# Side-chain swaps in a nanobody designed against a Fulvivirga DUF4262 protein

The target was a DUF4262 domain-containing protein from Fulvivirga.

Target sequence: MTSEEKIVSDIKSYGWHIISVFEGSESYQFSYTIGLYRTYNVPELVISGLPREISCSILSHIVEDIKSGKRVGANMKSADYIEGYSCYFGLVDKPKYAEYFGKALWYYNGDNFPMLQCVWPNSDNLFPWETKMVFNQDILFNN

The site comprised a helix bearing E53, I54 and S57, together with loop segments G49–P51, E83–Y85, W120–S123 and M133–N136. The binder was a 113-residue nanobody that initially could not be placed reliably on the target.

Starting nanobody: QVQLQESGGGLVQPGGSLRLSCAASGTISRNDIMGWYRQAPGKERELVASIAGEDLISYAESVEGRFTISRDNVKNTLYLQMNSLKPEDTAMYYCRDYLRDSWGQGTQVTVSS

Structure prediction before any mutation:
């Protein structure tokens, strides 16, 4: 089964799919969704810089909240997904899509879908724009 | 900043066991995201195991069923129990704290007769 066939099958069967991308020379590892927009009329989601299984667990939790009627939108914060820490949701800039989300661009035949990045904080609950600490997390929007 | 120090590496025969420790100089929250990485000579560093919270654990396929990650928040220590060791497990092992972007100095594990 090709990766494209798996994506289509998962979206048909479960409503969405997760792509995980290994760390590259110019980007940290990341995971993103395909299908949330088509299935639930909500933005897709991306997490940068965390291990694959942890990212998948966080994304799955967010999706279960969406299914239960909770709203997840741009410029929101939530303490529900990493215990003891707040995550921030930022709207990903369209120019970032070609570099990061090739399978989503393929599935949607273009970039006419929204993507939110779930940004995790440092141990002081500070986001990358609030501190001089270096994070191993790409930020895919202007703040 | 929390500083991390690995220990427990050494020379062991194939099929043997080792327990790695990663001691933190400050308090490690039970909610911290932590992991073990390894780097063999001439290879890229790879994630071996990770833990978030009490029970969100992941393993690389090559070590699943043989390695166990755990932590003791009273002792501020992350552990990696390595069983059924193979020569291909030979590497420098590092611990990492993701939310602090902190790495330890590493401890060498060598599996050879």
């Amino acid at each position: 089964m090709t990766s494209e066939e798996k994506i289509v099958s998962d979206i048909k069967s479960y409503g969405w799919h997760i792509i995980s991308v290994f760390e590259g020379s110019e980007s940290y590892q990341f995971s993103y969704t395909i299908g949330l927009y088509r299935t639930y009329n909500v933005p897709e989601l991306v997490i940068s810089g965390l291990p694959r299984e942890i990212s998948c667990s966080i994304l799955s939790h967010i999706v279960e909240d969406i299914k239960s009627g909770k709203r997840v939108g741009a410029n929101m914060k939530s303490a529900d997904y990493i215990e003891g820490y707040s995550c921030y949701f930022g709207l990903v800039d369209k120019p970032k899509y070609a570099e990061y989300f090739g399978k989503a661009l393929w599935y949607y035949n273009g970039d006419n879908f929204p993507m939110l990045q779930c940004v995790w904080p440092n141990s002081d609950n500070l986001f990358p724009w609030e501190t001089k600490m270096v994070f191993n997390q790409d930020i895919l929007f202007n703040n | 900043q929390v500083q991390l120090q690995e220990s427990g590496g050494g020379l062991v025969q194939p099929g043997g066991s080792l327990r790695l420790s990663c001691a933190a100089s400050g308090t490690i929250s039970r909610n911290d995201i932590m992991g073990w990485y390894r780097q063999a000579p001439g290879k890229e560093r790879e994630l071996v195991a990770s833990i978030a919270g009490e029970d969100l654990i992941s393993y690389a396929e090559s070590v699943e069923g043989r390695f166990t990650i755990s932590r003791d928040n009273v002792k501020n220590t992350l552990y990696l129990q390595m069983n059924s060791l193979k020569p291909e497990d030979t590497a420098m092992y590092y611990c990492r704290d993701y939310l602090r972007d902190s790495w330890g100095q590493g401890t060498q594990v060598t599996v050879s007769s």

Numbering is sequential along each chain and follows no antibody scheme. All structures and binding outcomes were in silico predictions, not measurements.

## CDR1, CDR3 and the target loops

The Y98->L, L99->N variant was built from the starting design and was predicted to be the weaker binder. In CDR3, an aromatic ring became aliphatic and a hydrophobic side chain became polar. Neither design had a dependable pose, so contacts could not explain the result, and the start remained the current lead.

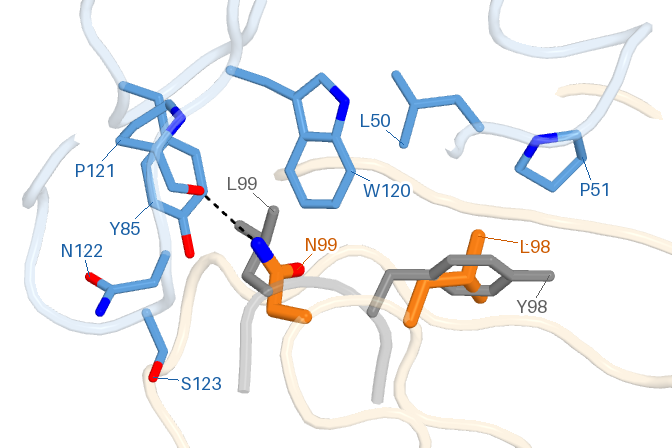
Binder swaps Y98->L and L99->N, with old side chains in gray, new ones in orange and target residues, including L50, Y85 and W120, in blue. Here and below, any dashes link polar atoms that lie close in one sampled model; a bond that most other predictions lack is treated as absent in the text.

For the N31->Y, D101->N variant, the modelled interface bound better, and it became the current lead. A defined pose emerged, with binder Y31 lying against target E83 and G84, and binder N101 hydrogen-bonded to target N136 and the V134 backbone. Glycine leaves room for a ring to approach, and an amide can donate hydrogen bonds where a carboxylate cannot, so either swap may have contributed.

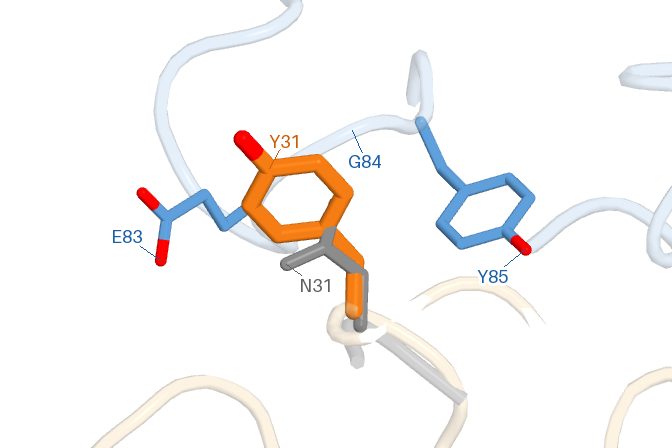
Binder N31->Y beside target E83, G84 and Y85.

For this binder, Y31->K with L99->S was predicted to hinder binding severely. Binder Y31 had covered target E83 and G84, while binder L99 had nestled among target Y85, W120, N122 and S123, with a main-chain hydrogen bond to S123. The variant had no reliable pose, plausibly because both patches lost packing surface.

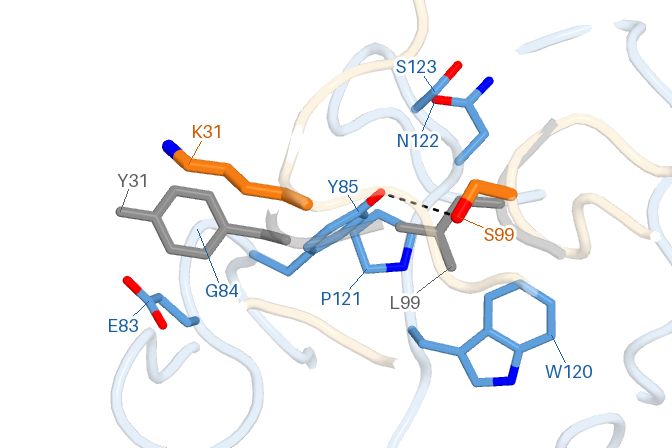
Binder Y31->K and L99->S with target E83–Y85 and W120–S123.

Within the binder, Y31->N with N101->L decreased predicted affinity and left the pose uncertain. The first swap removed the ring beside target E83 and G84. The second put a nonpolar side chain where asparagine had hydrogen-bonded to target V134 and N136. Either loss could have mattered.

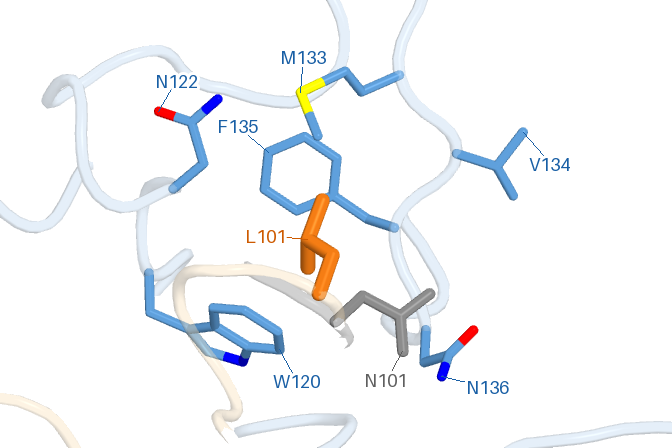
Binder N101->L with target W120, N122 and M133–N136.

The R30->K, Y98->W variant, built from the current lead, was the stronger predicted binder, and both swaps were carried forward. Binder position 30 made no consistent contact before or after. Binder W98 kept tyrosine's contacts with target L50 and P51 and added a hydrogen bond to the target G49 backbone, making it the likelier contributor, although it was not tested alone. In CDR2, binder E54 gained a backbone hydrogen bond to target E83, whose negative charge now lay near those of binder E54 and D55.

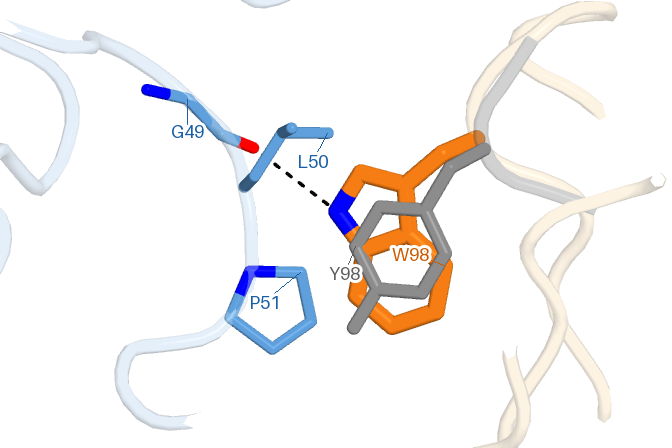
Binder Y98->W beside target G49, L50 and P51.

## The surface from the target helix to N136

For the S50->R, G53->L variant, the computed interface bound far worse, with no settled pose. In CDR2, binder S50 had only grazed target P51 and I54, and binder G53 had brushed target E83. The larger replacements may have lacked room, or the loop may have needed glycine's flexibility.

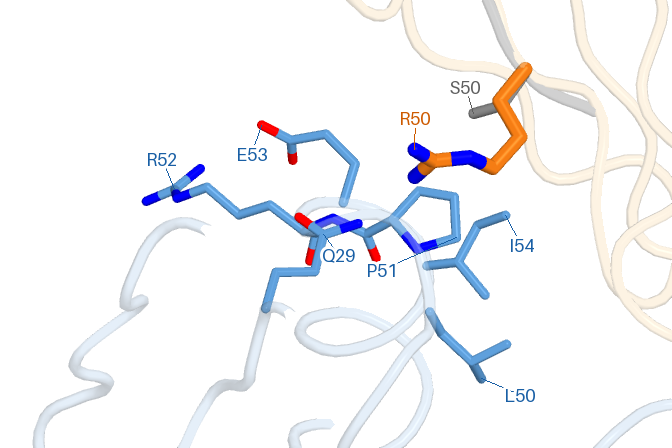
Binder S50->R, overlaid on the earlier pose, with target Q29 and L50–I54.

On its own, L99->Y hindered predicted binding. The tyrosine retained contact with target Y85, W120 and S123, including the main-chain hydrogen bond, but traded target N122 for P121. Binder E54 also lost its hydrogen bond to target E83, suggesting that the rigid ring fitted only by shifting the nanobody.

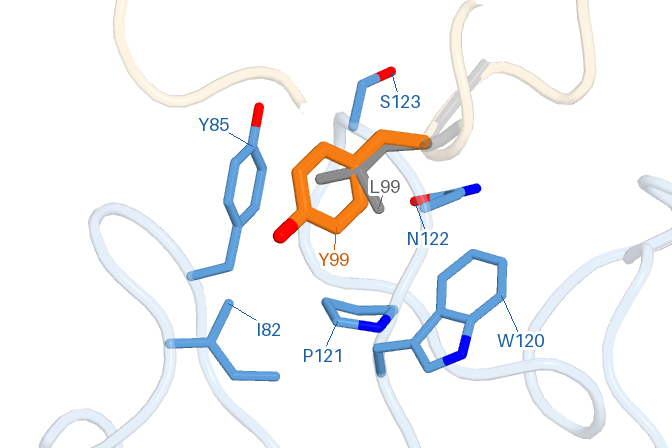
Binder L99->Y with target I82, Y85 and W120–S123.

The paired CDR1 swaps Y31->R and I33->S greatly decreased expected affinity. In the current lead, binder Y31 spanned target E83, G84 and Y85, and binder I33 rested against target L50. The variant could not be positioned with confidence. Any attraction between arginine and target E83 apparently failed to offset the loss of aromatic and aliphatic packing.

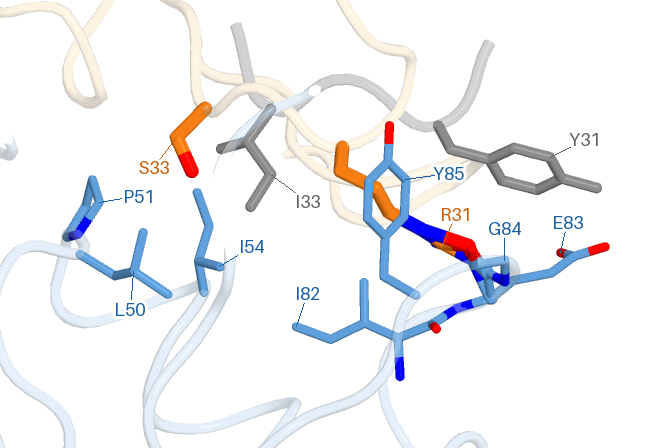
Binder Y31->R and I33->S with target L50, P51, I54 and I82–Y85.

Built from the same lead, the N101->R variant was predicted to be a much weaker binder and had no trustworthy pose. Asparagine had hydrogen-bonded to target N136 and the V134 backbone. Arginine also donates hydrogen bonds, but its length and charge probably suited this spot less well than a short, neutral amide.

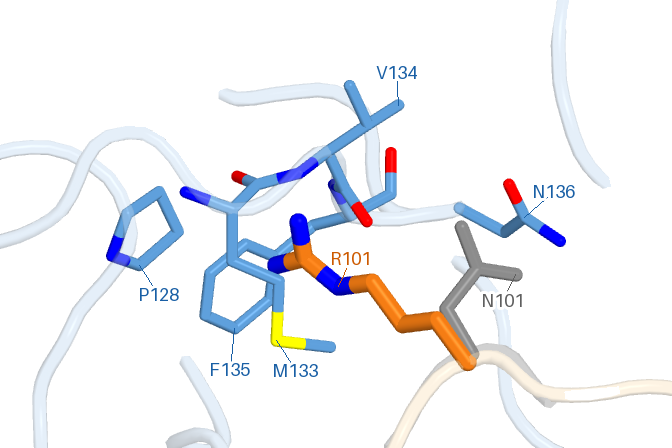
Binder N101->R, overlaid on the earlier pose, with target P128 and M133–N136.

For the D32->R variant, the modelled interface bound far worse, and its geometry became uncertain. Binder D32, in CDR1, had formed a hydrogen bond with target Y85. A carboxylate is a good acceptor for a tyrosine hydroxyl, a role the long, cationic arginine presumably could not fill.

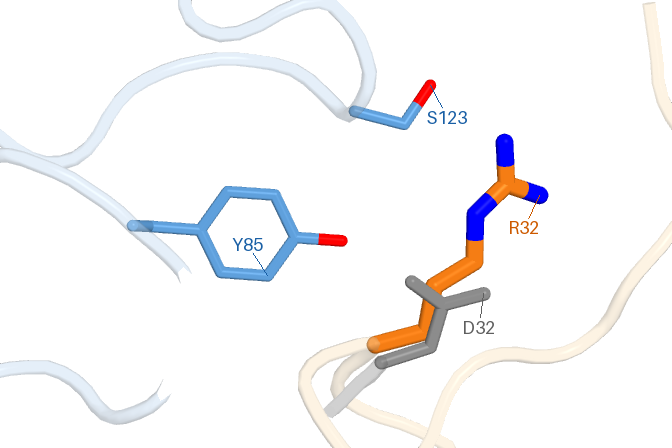
Binder D32->R, overlaid on the earlier pose, with target Y85 and S123.

## The target helix and the Y85–W120 patch

In CDR2, S58->D was predicted to hinder binding. Both serine and aspartate lay against target E53, but aspartate brought a like charge to it, making repulsion a likely cause. The backbone hydrogen bond from binder E54 to target E83 was also lost.

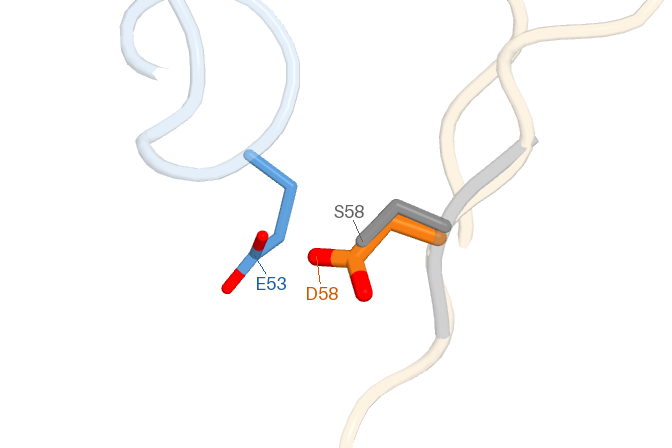
Binder S58->D beside target E53.

Within CDR3, R96->Q sharply decreased computed affinity, leaving no reliable pose. Binder R96 had made only glancing contact with target N136, which did not explain so large an effect. The arginine may have supported the loop's shape or the binder's charge balance.

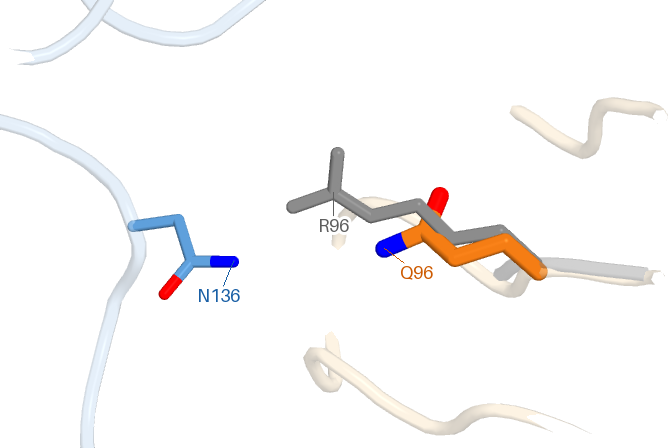
Binder R96->Q, overlaid on the earlier pose, with target N136.

The E54->S, L99->R variant was a far weaker predicted binder than the current lead. Binder S54 replaced a like-charge approach to target E83 with a further hydrogen bond. Binder R99 kept leucine's contacts and added hydrogen bonds to target Y85 and the backbones of target P121 and N122. Meanwhile, binder N101 lost its bond to target N136 and came against target F135. Partly burying a charge beside the target's aromatic rings may have cost more than the new bonds returned, although the swaps were not separated.

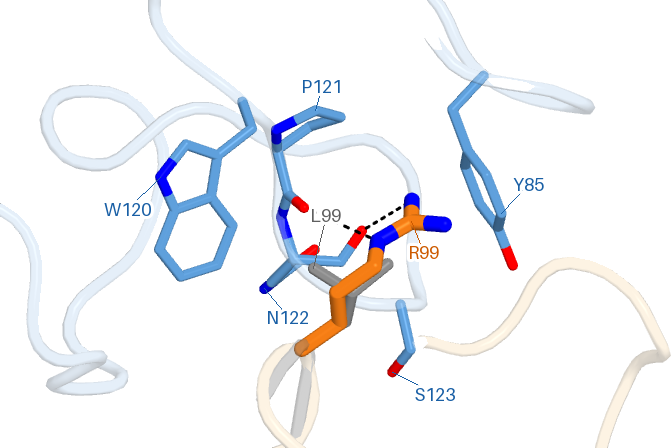
Binder L99->R with target Y85 and W120–S123.

For the I33->P, W98->Y variant, the interface was expected to bind far worse, and no clear pose remained. Binder I33 had contacted target L50, while binder W98 had covered target L50 and P51 and bonded to the G49 backbone. Since an earlier lead held a pose with Y98, distortion of CDR1 by proline was a plausible but unproven cause.

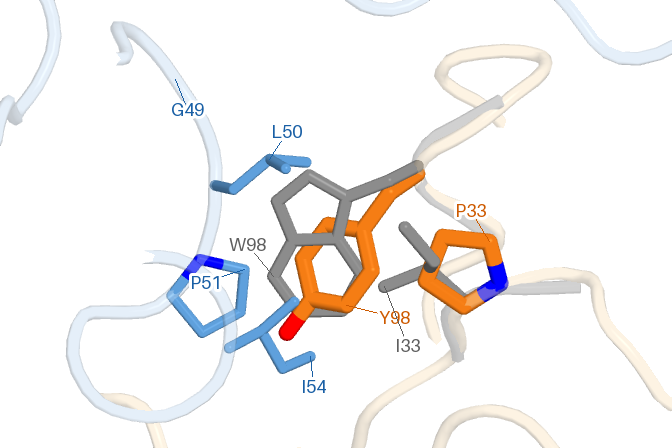
Binder I33->P and W98->Y, overlaid on the earlier pose, with target G49–P51 and I54.

For this binder, L99->M helped predicted binding, and the variant became the current lead. Methionine preserved leucine's contacts with target Y85, W120, N122 and S123, including the main-chain hydrogen bond, and also reached target P121. Neighbouring binder W98 gained contact with target W120. A flexible, unbranched, nonpolar chain seemed to follow this surface better than leucine or tyrosine, without arginine's charge.

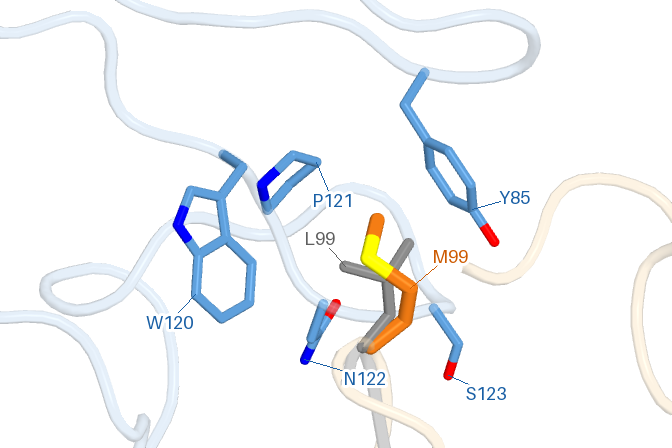
Binder L99->M with target Y85 and W120–S123.

Within CDR2, S50->F with E54->K greatly decreased predicted affinity. Where serine had skimmed target P51 and I54, phenylalanine pressed against target E53 and I54. Binder K54 kept the backbone hydrogen bond to target E83 and removed a like-charge pairing. However, binder A52 lost contact with target I54, and binder W98 lost both its bond to target G49 and its contact with target W120. The bulky ring may have displaced the binder, though an effect of lysine could not be excluded.

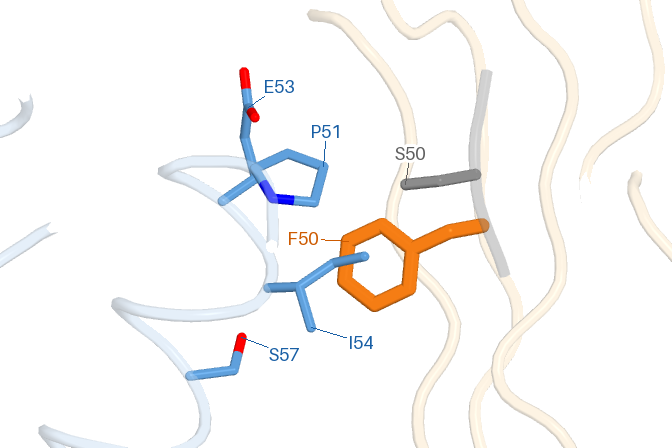
Binder S50->F with target P51, E53, I54 and S57.

## The assembled interface

The best design overall carried R30->K, N31->Y, Y98->W, L99->M and D101->N. It was predicted to bind far better than the start, with moderate confidence in the modelled interface.

Final nanobody: QVQLQESGGGLVQPGGSLRLSCAASGTISKYDIMGWYRQAPGKERELVASIAGEDLISYAESVEGRFTISRDNVKNTLYLQMNSLKPEDTAMYYCRDWMRNSWGQGTQVTVSS

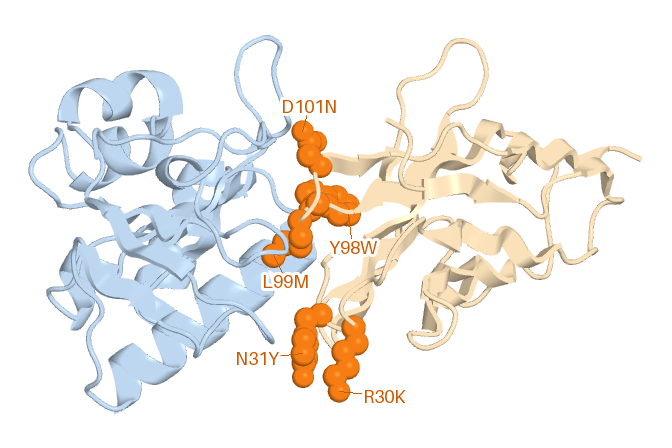
The final complex, with the target in pale blue, the binder in pale orange and side chains that differ from the start as orange spheres.

The predictions favored an interface carried by CDR3 and CDR1. In CDR3, that meant tryptophan at 98 against target G49–P51, a flexible hydrophobic residue at 99 against target Y85 and W120–S123, and a short, neutral amide at 101 near the target V134 backbone, with R96 retained. In CDR1, it meant an aromatic ring at 31 over target E83–Y85, a hydrogen-bond acceptor at 32 for target Y85, and an aliphatic side chain at 33 against target L50 and I54. The preferences at binder 31, 33 and 98 rested on paired swaps only.

Along the target helix, the predictions favored keeping CDR2 as it was, with binder A52 and L56 against target I54 and, judging from paired swaps, small residues at binder 50 and 53. They disfavored an acid at binder 58, a rigid ring at 99, and every variant that introduced arginine. Extra hydrogen bonds or relief of like charges near target E83 did not ensure stronger predicted binding.